Our starting design is a nanobody, modelled against a cupin domain-containing protein from Actinomycetes. Nothing here is measured in a lab: every structure and every outcome is a computed prediction.

The target: MLADVEPPFIPEGASGMTVFVEWEPGHTGSPPHRHSGPCFGYVLEGAVRWELEGEPERVIKAGETFWEPGGEVIHYQNGNASSDVPAKYIVFMMCAPGQPMLTLVEEQELTERAHLRASRPTD

The starting nanobody: EVQLVESGGGTVQPGGSLRLSCEVSGTNIENYLMGWDRQAPGKQRELVATIDISGITYYADSVKGRFAISRDKDKNTVYLEMNNLKPEDTAVYYCDVLAFNARTNRAIFSWGQGTQVTVSS

Structure prediction before any mutation:
Amino acid sequence: MLADVEPPFIPEGASGMTVFVEWEPGHTGSPPHRHSGPCFGYVLEGAVRWELEGEPERVIKAGETFWEPGGEVIHYQNGNASSDVPAKYIVFMMCAPGQPMLTLVEEQELTERAHLRASRPTD
Amino acid sequence: EVQLVESGGGTVQPGGSLRLSCEVSGTNIENYLMGWDRQAPGKQRELVATIDISGITYYADSVKGRFAISRDKDKNTVYLEMNNLKPEDTAVYYCDVLAFNARTNRAIFSWGQGTQVTVSS
Repeated sequence: MLADVEPPFIPEGASGMTVFVEWEPGHTGSPPHRHSGPCFGYVLEGAVRWELEGEPERVIKAGETFWEPGGEVIHYQNGNASSDVPAKYIVFMMCAPGQPMLTLVEEQELTERAHLRASRPTD
Repeated sequence: EVQLVESGGGTVQPGGSLRLSCEVSGTNIENYLMGWDRQAPGKQRELVATIDISGITYYADSVKGRFAISRDKDKNTVYLEMNNLKPEDTAVYYCDVLAFNARTNRAIFSWGQGTQVTVSS
């Protein structure tokens, strides 16, 4: 068993999509963003920096699973944890109807919500 | 197949300005996250600016207030306006797109060939 979780919600009428993501060595990934529903994933190669609002920053290694609840939770980091090798993973996303894969968060909101981060910002 | 053609690079003195363009074919840019990365000699690639499908933007701290990302949906083109350029901005600049391939259900991060920006004192 790699994961056994209870998402706080699943969007009504959600569409499911499975995506393959690859980050070149040293790439910082997506900017802080949100998803309209839960996402589940598995790291195929390398290692991913991982930070969700309200949870400590961590590194997810090849052979490990991850998930995020979506909704109001900001996903701060998903980039490559290595400067030497690519990071590759798959993500299954349950998106609300008509919603994009992810949406960015405006800088003002990031500032207002910074107190909800469990880890201190990377200097 | 998605293709990206960057242009607008060149050599400029410190304090100068340049406008980079990225013409995209094979997908509609208004449906995807678009961005610019850069790579300086001897350094890792870094994210410079991103614009999402709703027009919300993100900038790296090193370029905030000096750079502006925009897009023209009619020309399927993404721009990076670079002002008050500094020697530290010297790099190859790459346009990227997170494109969803409906046939394979894969997100694709496509990179152009890059355009050289040189800020010389």

Numbering runs sequentially along each chain, with no antibody scheme. The binder's CDR1 and CDR2 settle against two target loops, one around Pro31 and the other running from Pro100 to Glu106. CDR3 lies along the target strand from Met17 to Trp23, while the framework reaches the target's Glu24, His27 and Glu107. Each variant is made from the best design so far, which we call the template, and compared with it.

## Position 50

We begin in CDR2 with p.Thr50Leu, where the threonine rests against the target's Pro31 and Leu104. Introduce it and you get no real shift in predicted binding, so the template stays.

Leucine keeps the Pro31 contact but loses Leu104, and the binder's Tyr58 slips off target Pro32. Extra hydrophobic bulk apparently buys nothing here.

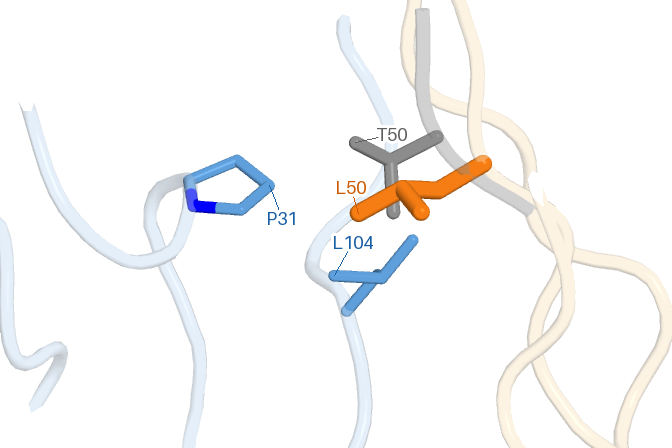
The p.Thr50Leu site, with the old side chain in gray, the new one in orange, and target Pro31 and Leu104 in blue. The close-ups each come from a single predicted structure, whose polar contacts are dashed; the description keeps to bonds found in a majority of the models.

## Position 52

Next comes p.Asp52Tyr. This CDR2 aspartate lies against target Leu104 and hydrogen-bonds to its backbone. Swapping in tyrosine leaves a far weaker predicted binder.

The variant has no reliable placement on the target. A large aromatic ring probably cannot reproduce the backbone bond made by a compact carboxylate.

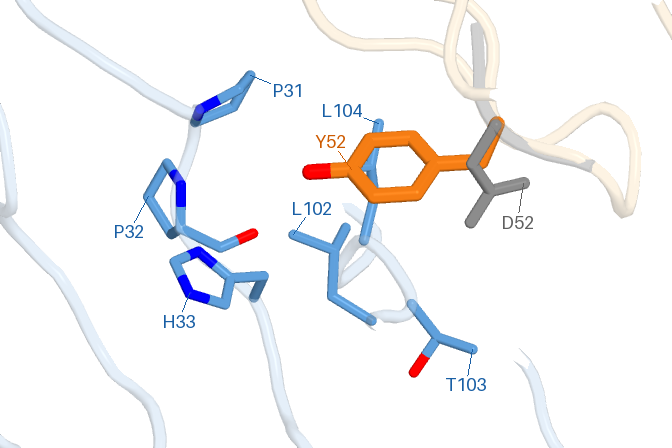
The p.Asp52Tyr variant laid onto the template's pose, near target Pro31, Pro32, His33 and Leu102 to Leu104.

## Position 52 again

With p.Asp52Ser, a small polar residue replaces that same partner of the target's Leu104 backbone. All told, this variant is predicted to bind much more weakly.

Again the pose is uncertain. Serine is unlikely to crowd anything, which suggests that the trouble is losing the aspartate's own interaction.

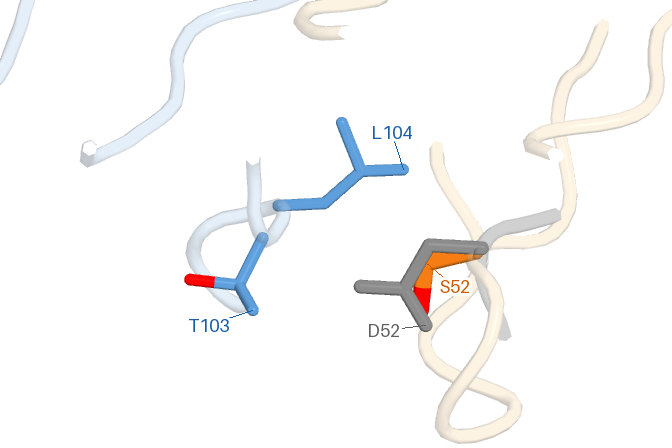
The p.Asp52Ser variant laid onto the template's pose, beside target Thr103 and Leu104.

## Position 33

In CDR1, p.Leu33Arg replaces a leucine that nestles against target Leu104. Under this substitution, predicted affinity moves sharply downward.

No dependable complex emerges. Leucine against leucine is a natural hydrophobic match, and a long, charged arginine is probably costly to bury there.

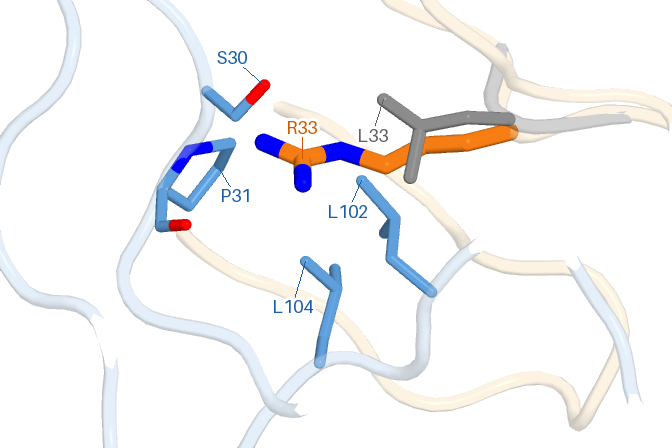
The p.Leu33Arg variant laid onto the template's pose, among target Ser30, Pro31, Leu102 and Leu104.

## Back to position 52

Now p.Asp52Lys reverses the charge on the residue bonded to the target's Leu104 backbone. Make this change and you get a steep decline in predicted binding.

The binder's placement is unresolved. The aspartate presumably accepts its hydrogen bond from a backbone NH, something lysine's ammonium group cannot do.

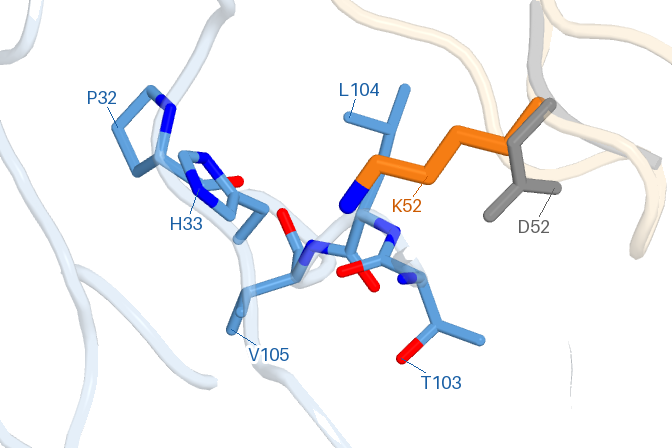
The p.Asp52Lys variant laid onto the template's pose, near target Pro32, His33 and Thr103 to Val105.

## Positions 52 and 106

In p.Asp52Arg + p.Arg106Asn, we change both the aspartate at target Leu104 and a CDR3 arginine that leans on target Phe20. The pair leaves a much weaker binder in the prediction.

There is no trustworthy pose to inspect. Losing Asp52 could account for the result, but we cannot separate the two substitutions.

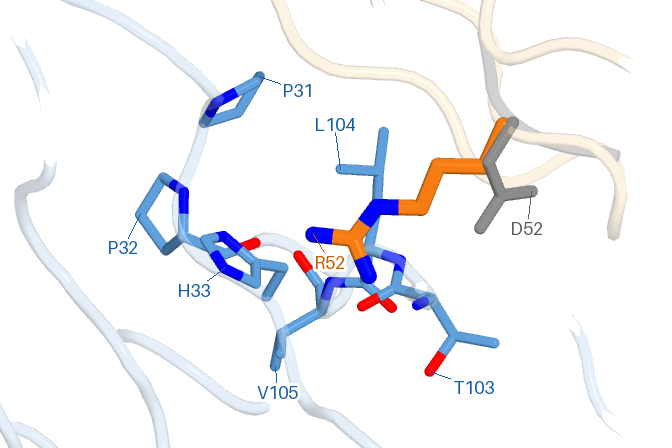
The p.Asp52Arg substitution laid onto the template's pose, near target Pro31 to His33 and Thr103 to Val105.

## Position 31

With p.Asn31Pro, we change a CDR1 asparagine that has no lasting contact with the target. This variant is predicted to bind far more strongly, and it becomes the template.

The proline makes no lasting contact either. Its neighbor Tyr32, however, now meets target Met101, and the binder's Tyr58 reaches target Leu110. Proline restricts the backbone, so it may hold CDR1 in a shape that suits the target.

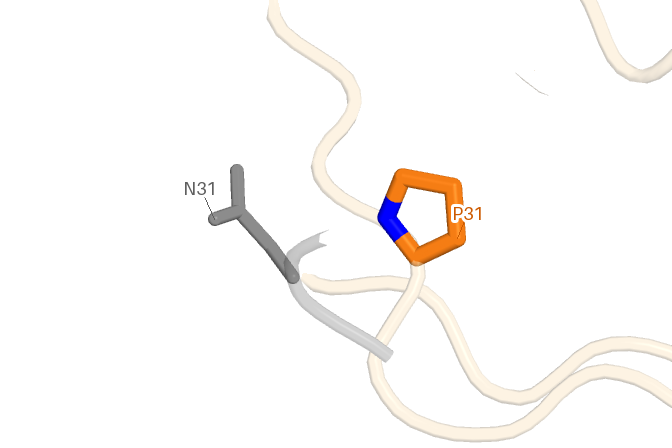
The p.Asn31Pro site, with the old binder laid onto the new pose and no target residue close enough to draw.

## Positions 58 and 100

Consider p.Tyr58Asp + p.Phe100Gly. In the template, CDR2's Tyr58 covers target Pro31, Pro32 and Leu110, while CDR3's Phe100 touches target Met101. Under these substitutions, computed affinity falls a long way.

The complex no longer takes a dependable shape. Stripping aromatic rings from nonpolar partners is the likely cause, though we cannot apportion the loss between the sites.

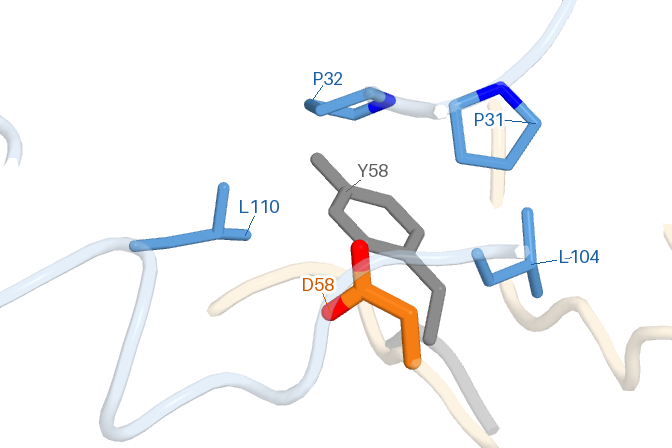
The p.Tyr58Asp substitution laid onto the template's pose, with target Pro31, Pro32, Leu104 and Leu110.

## Positions 53 and 106

Next is p.Ile53Pro + p.Arg106Glu. CDR2's Ile53 sits against target Pro100, and the binder's Arg106 now only grazes target Phe20. Introduce both and you get a decline in predicted binding.

The new proline still touches Pro100, but the glutamate finds no stable partner, and the pose shifts. The binder's Gln44 gains a hydrogen bond to the target's Ser83 backbone, while its Tyr58 leaves target Pro32 and Leu110, and its Lys64 stops nestling against target Glu107. Either substitution could be driving that movement.

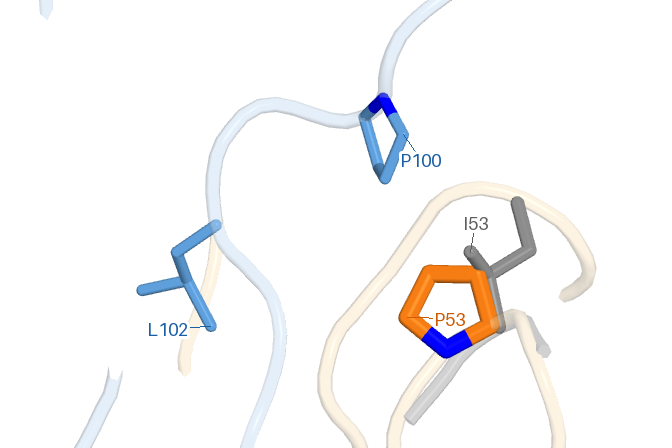
The p.Ile53Pro site, with target Pro100 and Leu102.

## Back to position 50

With p.Thr50Ser, we trim a methyl group from the threonine touching target Pro31 and Leu104. Swapping in serine leaves an about equally good predicted binder, and the template stands.

Like leucine, serine keeps Pro31 and loses Leu104. That particular contact with Leu104 therefore seems dispensable.

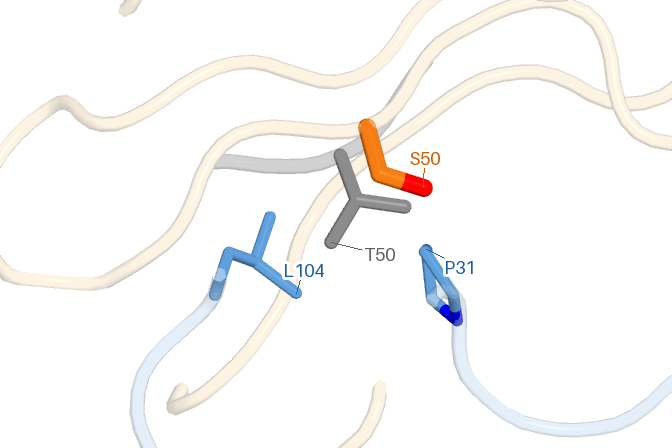
The p.Thr50Ser site, with target Pro31 and Leu104.

## Position 98

In CDR3, p.Leu98Met replaces a leucine that just brushes target Leu102. All told, this variant is predicted to bind more strongly, and we carry it forward.

Methionine itself only skims target Met101, but hydrogen bonds appear elsewhere: binder Asp37 to target Thr28, binder Asp96 to target His27, and binder Asn105 to target Phe20, backbone to backbone. The flexible, unbranched side chain may let the surrounding surfaces settle together.

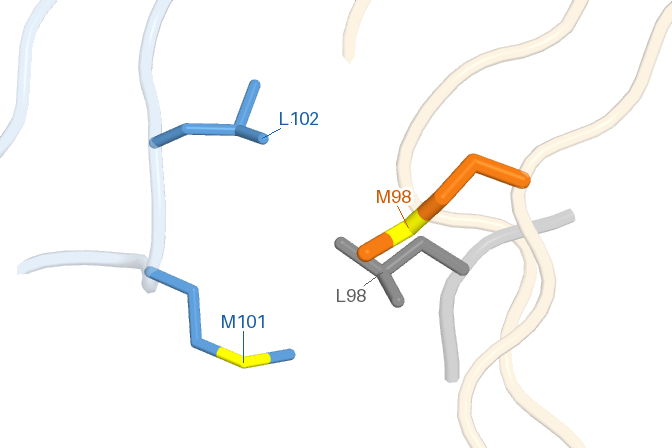
The p.Leu98Met site, with target Met101 and Leu102.

## Position 53

Now p.Ile53Thr changes only the isoleucine resting on target Pro100. Under this substitution, predicted affinity moves downward.

Threonine hardly reaches Pro100. The bonds to target Thr28 and His27 from Asp37 and Asp96 disappear, as does the contact between binder Phe100 and target Val19. A smaller, more polar residue probably gives this edge of the interface too little support.

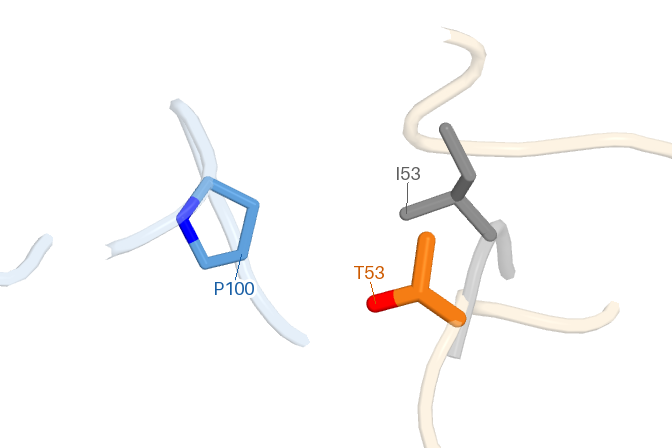
The p.Ile53Thr site, with target Pro100.

## Back to position 98

With p.Met98Val, we replace the methionine that lightly touches target Met101. Put valine here and you get a large decline in predicted binding.

Valine contacts target Trp23 instead. The Asp37 and Asp96 bonds to the target go, along with the backbone bond from binder Ala107 to target Glu22. Methionine beats both leucine and valine, suggesting that length and flexibility matter here, and that a short, branched residue disturbs how CDR3 sits.

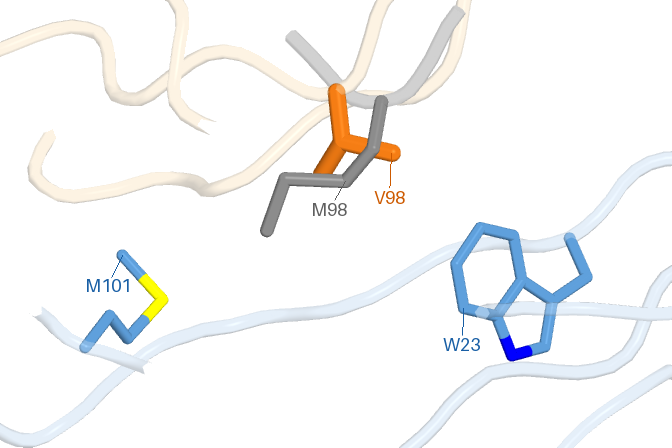
The p.Met98Val site, with target Trp23 and Met101.

## Position 107

Further along CDR3 comes p.Ala107Leu. The alanine's backbone pairs with those of target Phe20 and Glu22. Swapping in leucine leaves a weaker predicted binder.

Leucine gains contacts with target Val19 and Met101 and keeps the Phe20 bond, but loses the one to Glu22. The binder's Phe100 leaves Val19, and its Asp37 and Asp96 lose their bonds to the target. The added bulk seems to displace its neighbors, costing more than it contributes.

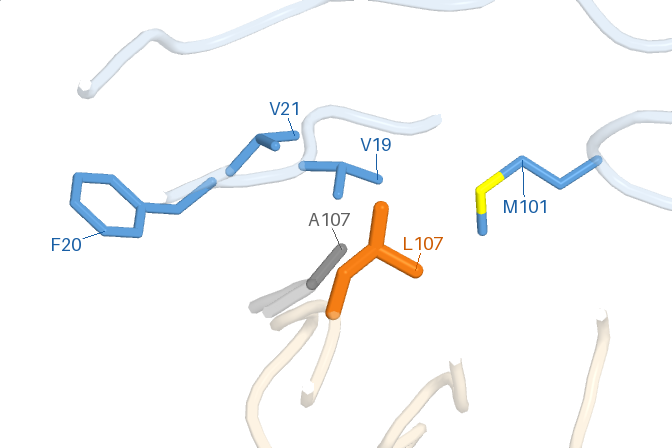
The p.Ala107Leu site, with target Val19, Phe20, Val21 and Met101.

## Position 52 revisited

In p.Asp52Asn, an amide of nearly the same shape replaces the carboxylate bonded to the target's Leu104 backbone. All told, this variant is predicted to bind far more weakly.

It yields no reliable pose. Since even this close mimic falls short, the site probably needs both aspartate's geometry and its charge, which makes it a strong hydrogen-bond acceptor.

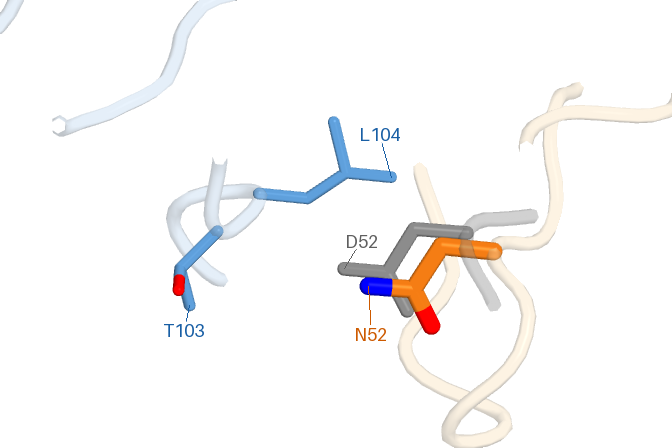
The p.Asp52Asn variant laid onto the template's pose, beside target Thr103 and Leu104.

## Positions 54 and 58

Both parts of p.Ser54Leu + p.Tyr58Trp lie in CDR2. The serine grazes target Pro100, and the tyrosine covers target Pro31, Pro32 and Leu110. Under this pair, predicted affinity moves upward, giving us a new template.

Leucine settles against target Pro100 and Thr103. Tryptophan keeps Pro31 and Pro32 but gives up Leu110, and the binder's Leu47 gains target Thr28. Larger nonpolar surfaces plausibly suit these proline-bearing loops, though neither substitution can take the credit alone.

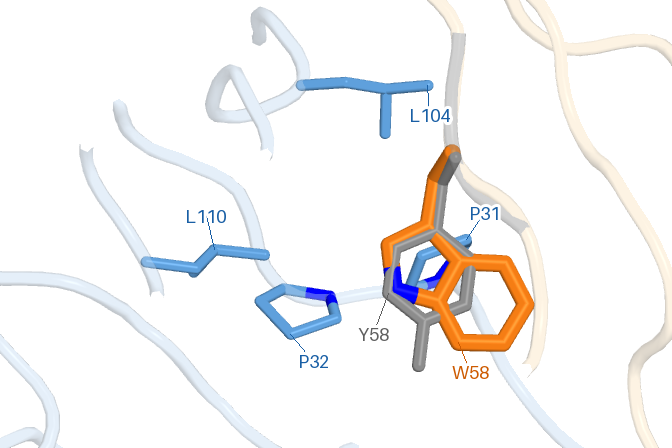
The p.Tyr58Trp substitution, with target Pro31, Pro32, Leu104 and Leu110.

## Position 106

With p.Arg106Trp, we replace the CDR3 arginine lying against target Phe20. Introduce tryptophan and you get a large decline in predicted binding.

The ring still touches Phe20, yet binder Tyr32 loses target Pro100, and binder Asp37 and Leu47 both lose target Thr28. The local contact does not explain these distant losses.

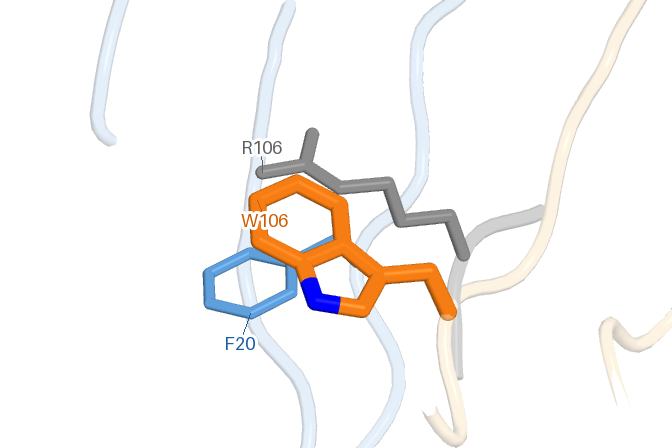
The p.Arg106Trp site, with target Phe20.

## What this target asks for

The best design overall carries p.Asn31Pro + p.Ser54Leu + p.Tyr58Trp + p.Leu98Met. Its modelled interface is confident, and it is predicted to bind far better than the start.

Its sequence: EVQLVESGGGTVQPGGSLRLSCEVSGTNIEPYLMGWDRQAPGKQRELVATIDILGITWYADSVKGRFAISRDKDKNTVYLEMNNLKPEDTAVYYCDVMAFNARTNRAIFSWGQGTQVTVSS

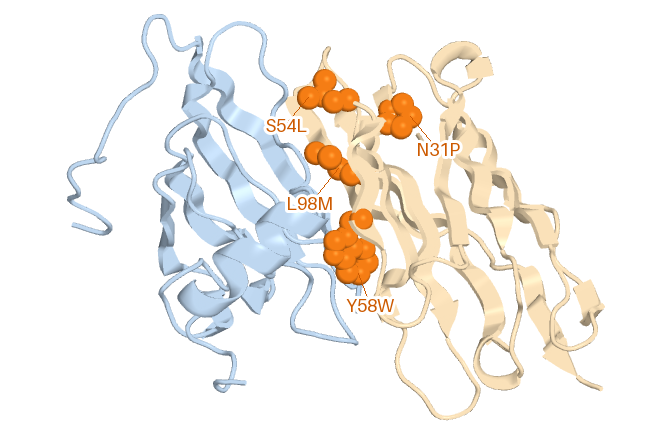
The final complex, with the target in pale blue, the binder in pale orange, and side chains that differ from the start as orange spheres.

The predictions favor aspartate at binder position 52, bonded to the target's Leu104 backbone, with hydrophobic Leu33 alongside. They favor nonpolar cover for the target's prolines: Ile53 and Leu54 at Pro100, and an aromatic residue at 58 over Pro31 and Pro32. Proline at binder position 31 seems to help through loop shape, while position 50 tolerates threonine, serine or leucine.

In CDR3, they favor flexible methionine at 98, small alanine at 107, and keeping Phe100 and Arg106. In the final model, the binder's Asn105, Ala107 and Phe109 pair backbone to backbone with the target from Phe20 to Glu24. The hydrogen bonds from binder Asp37 and Asp96 to target Thr28 and His27 are also worth watching, since weaker predicted binders repeatedly lose them.

The predictions argue against replacing Asp52, putting arginine at 33, or using threonine at 53 or valine at 98. They also argue against leucine at 107 and tryptophan at 106, where a bulky side chain touches the target but the wider interface loses contacts.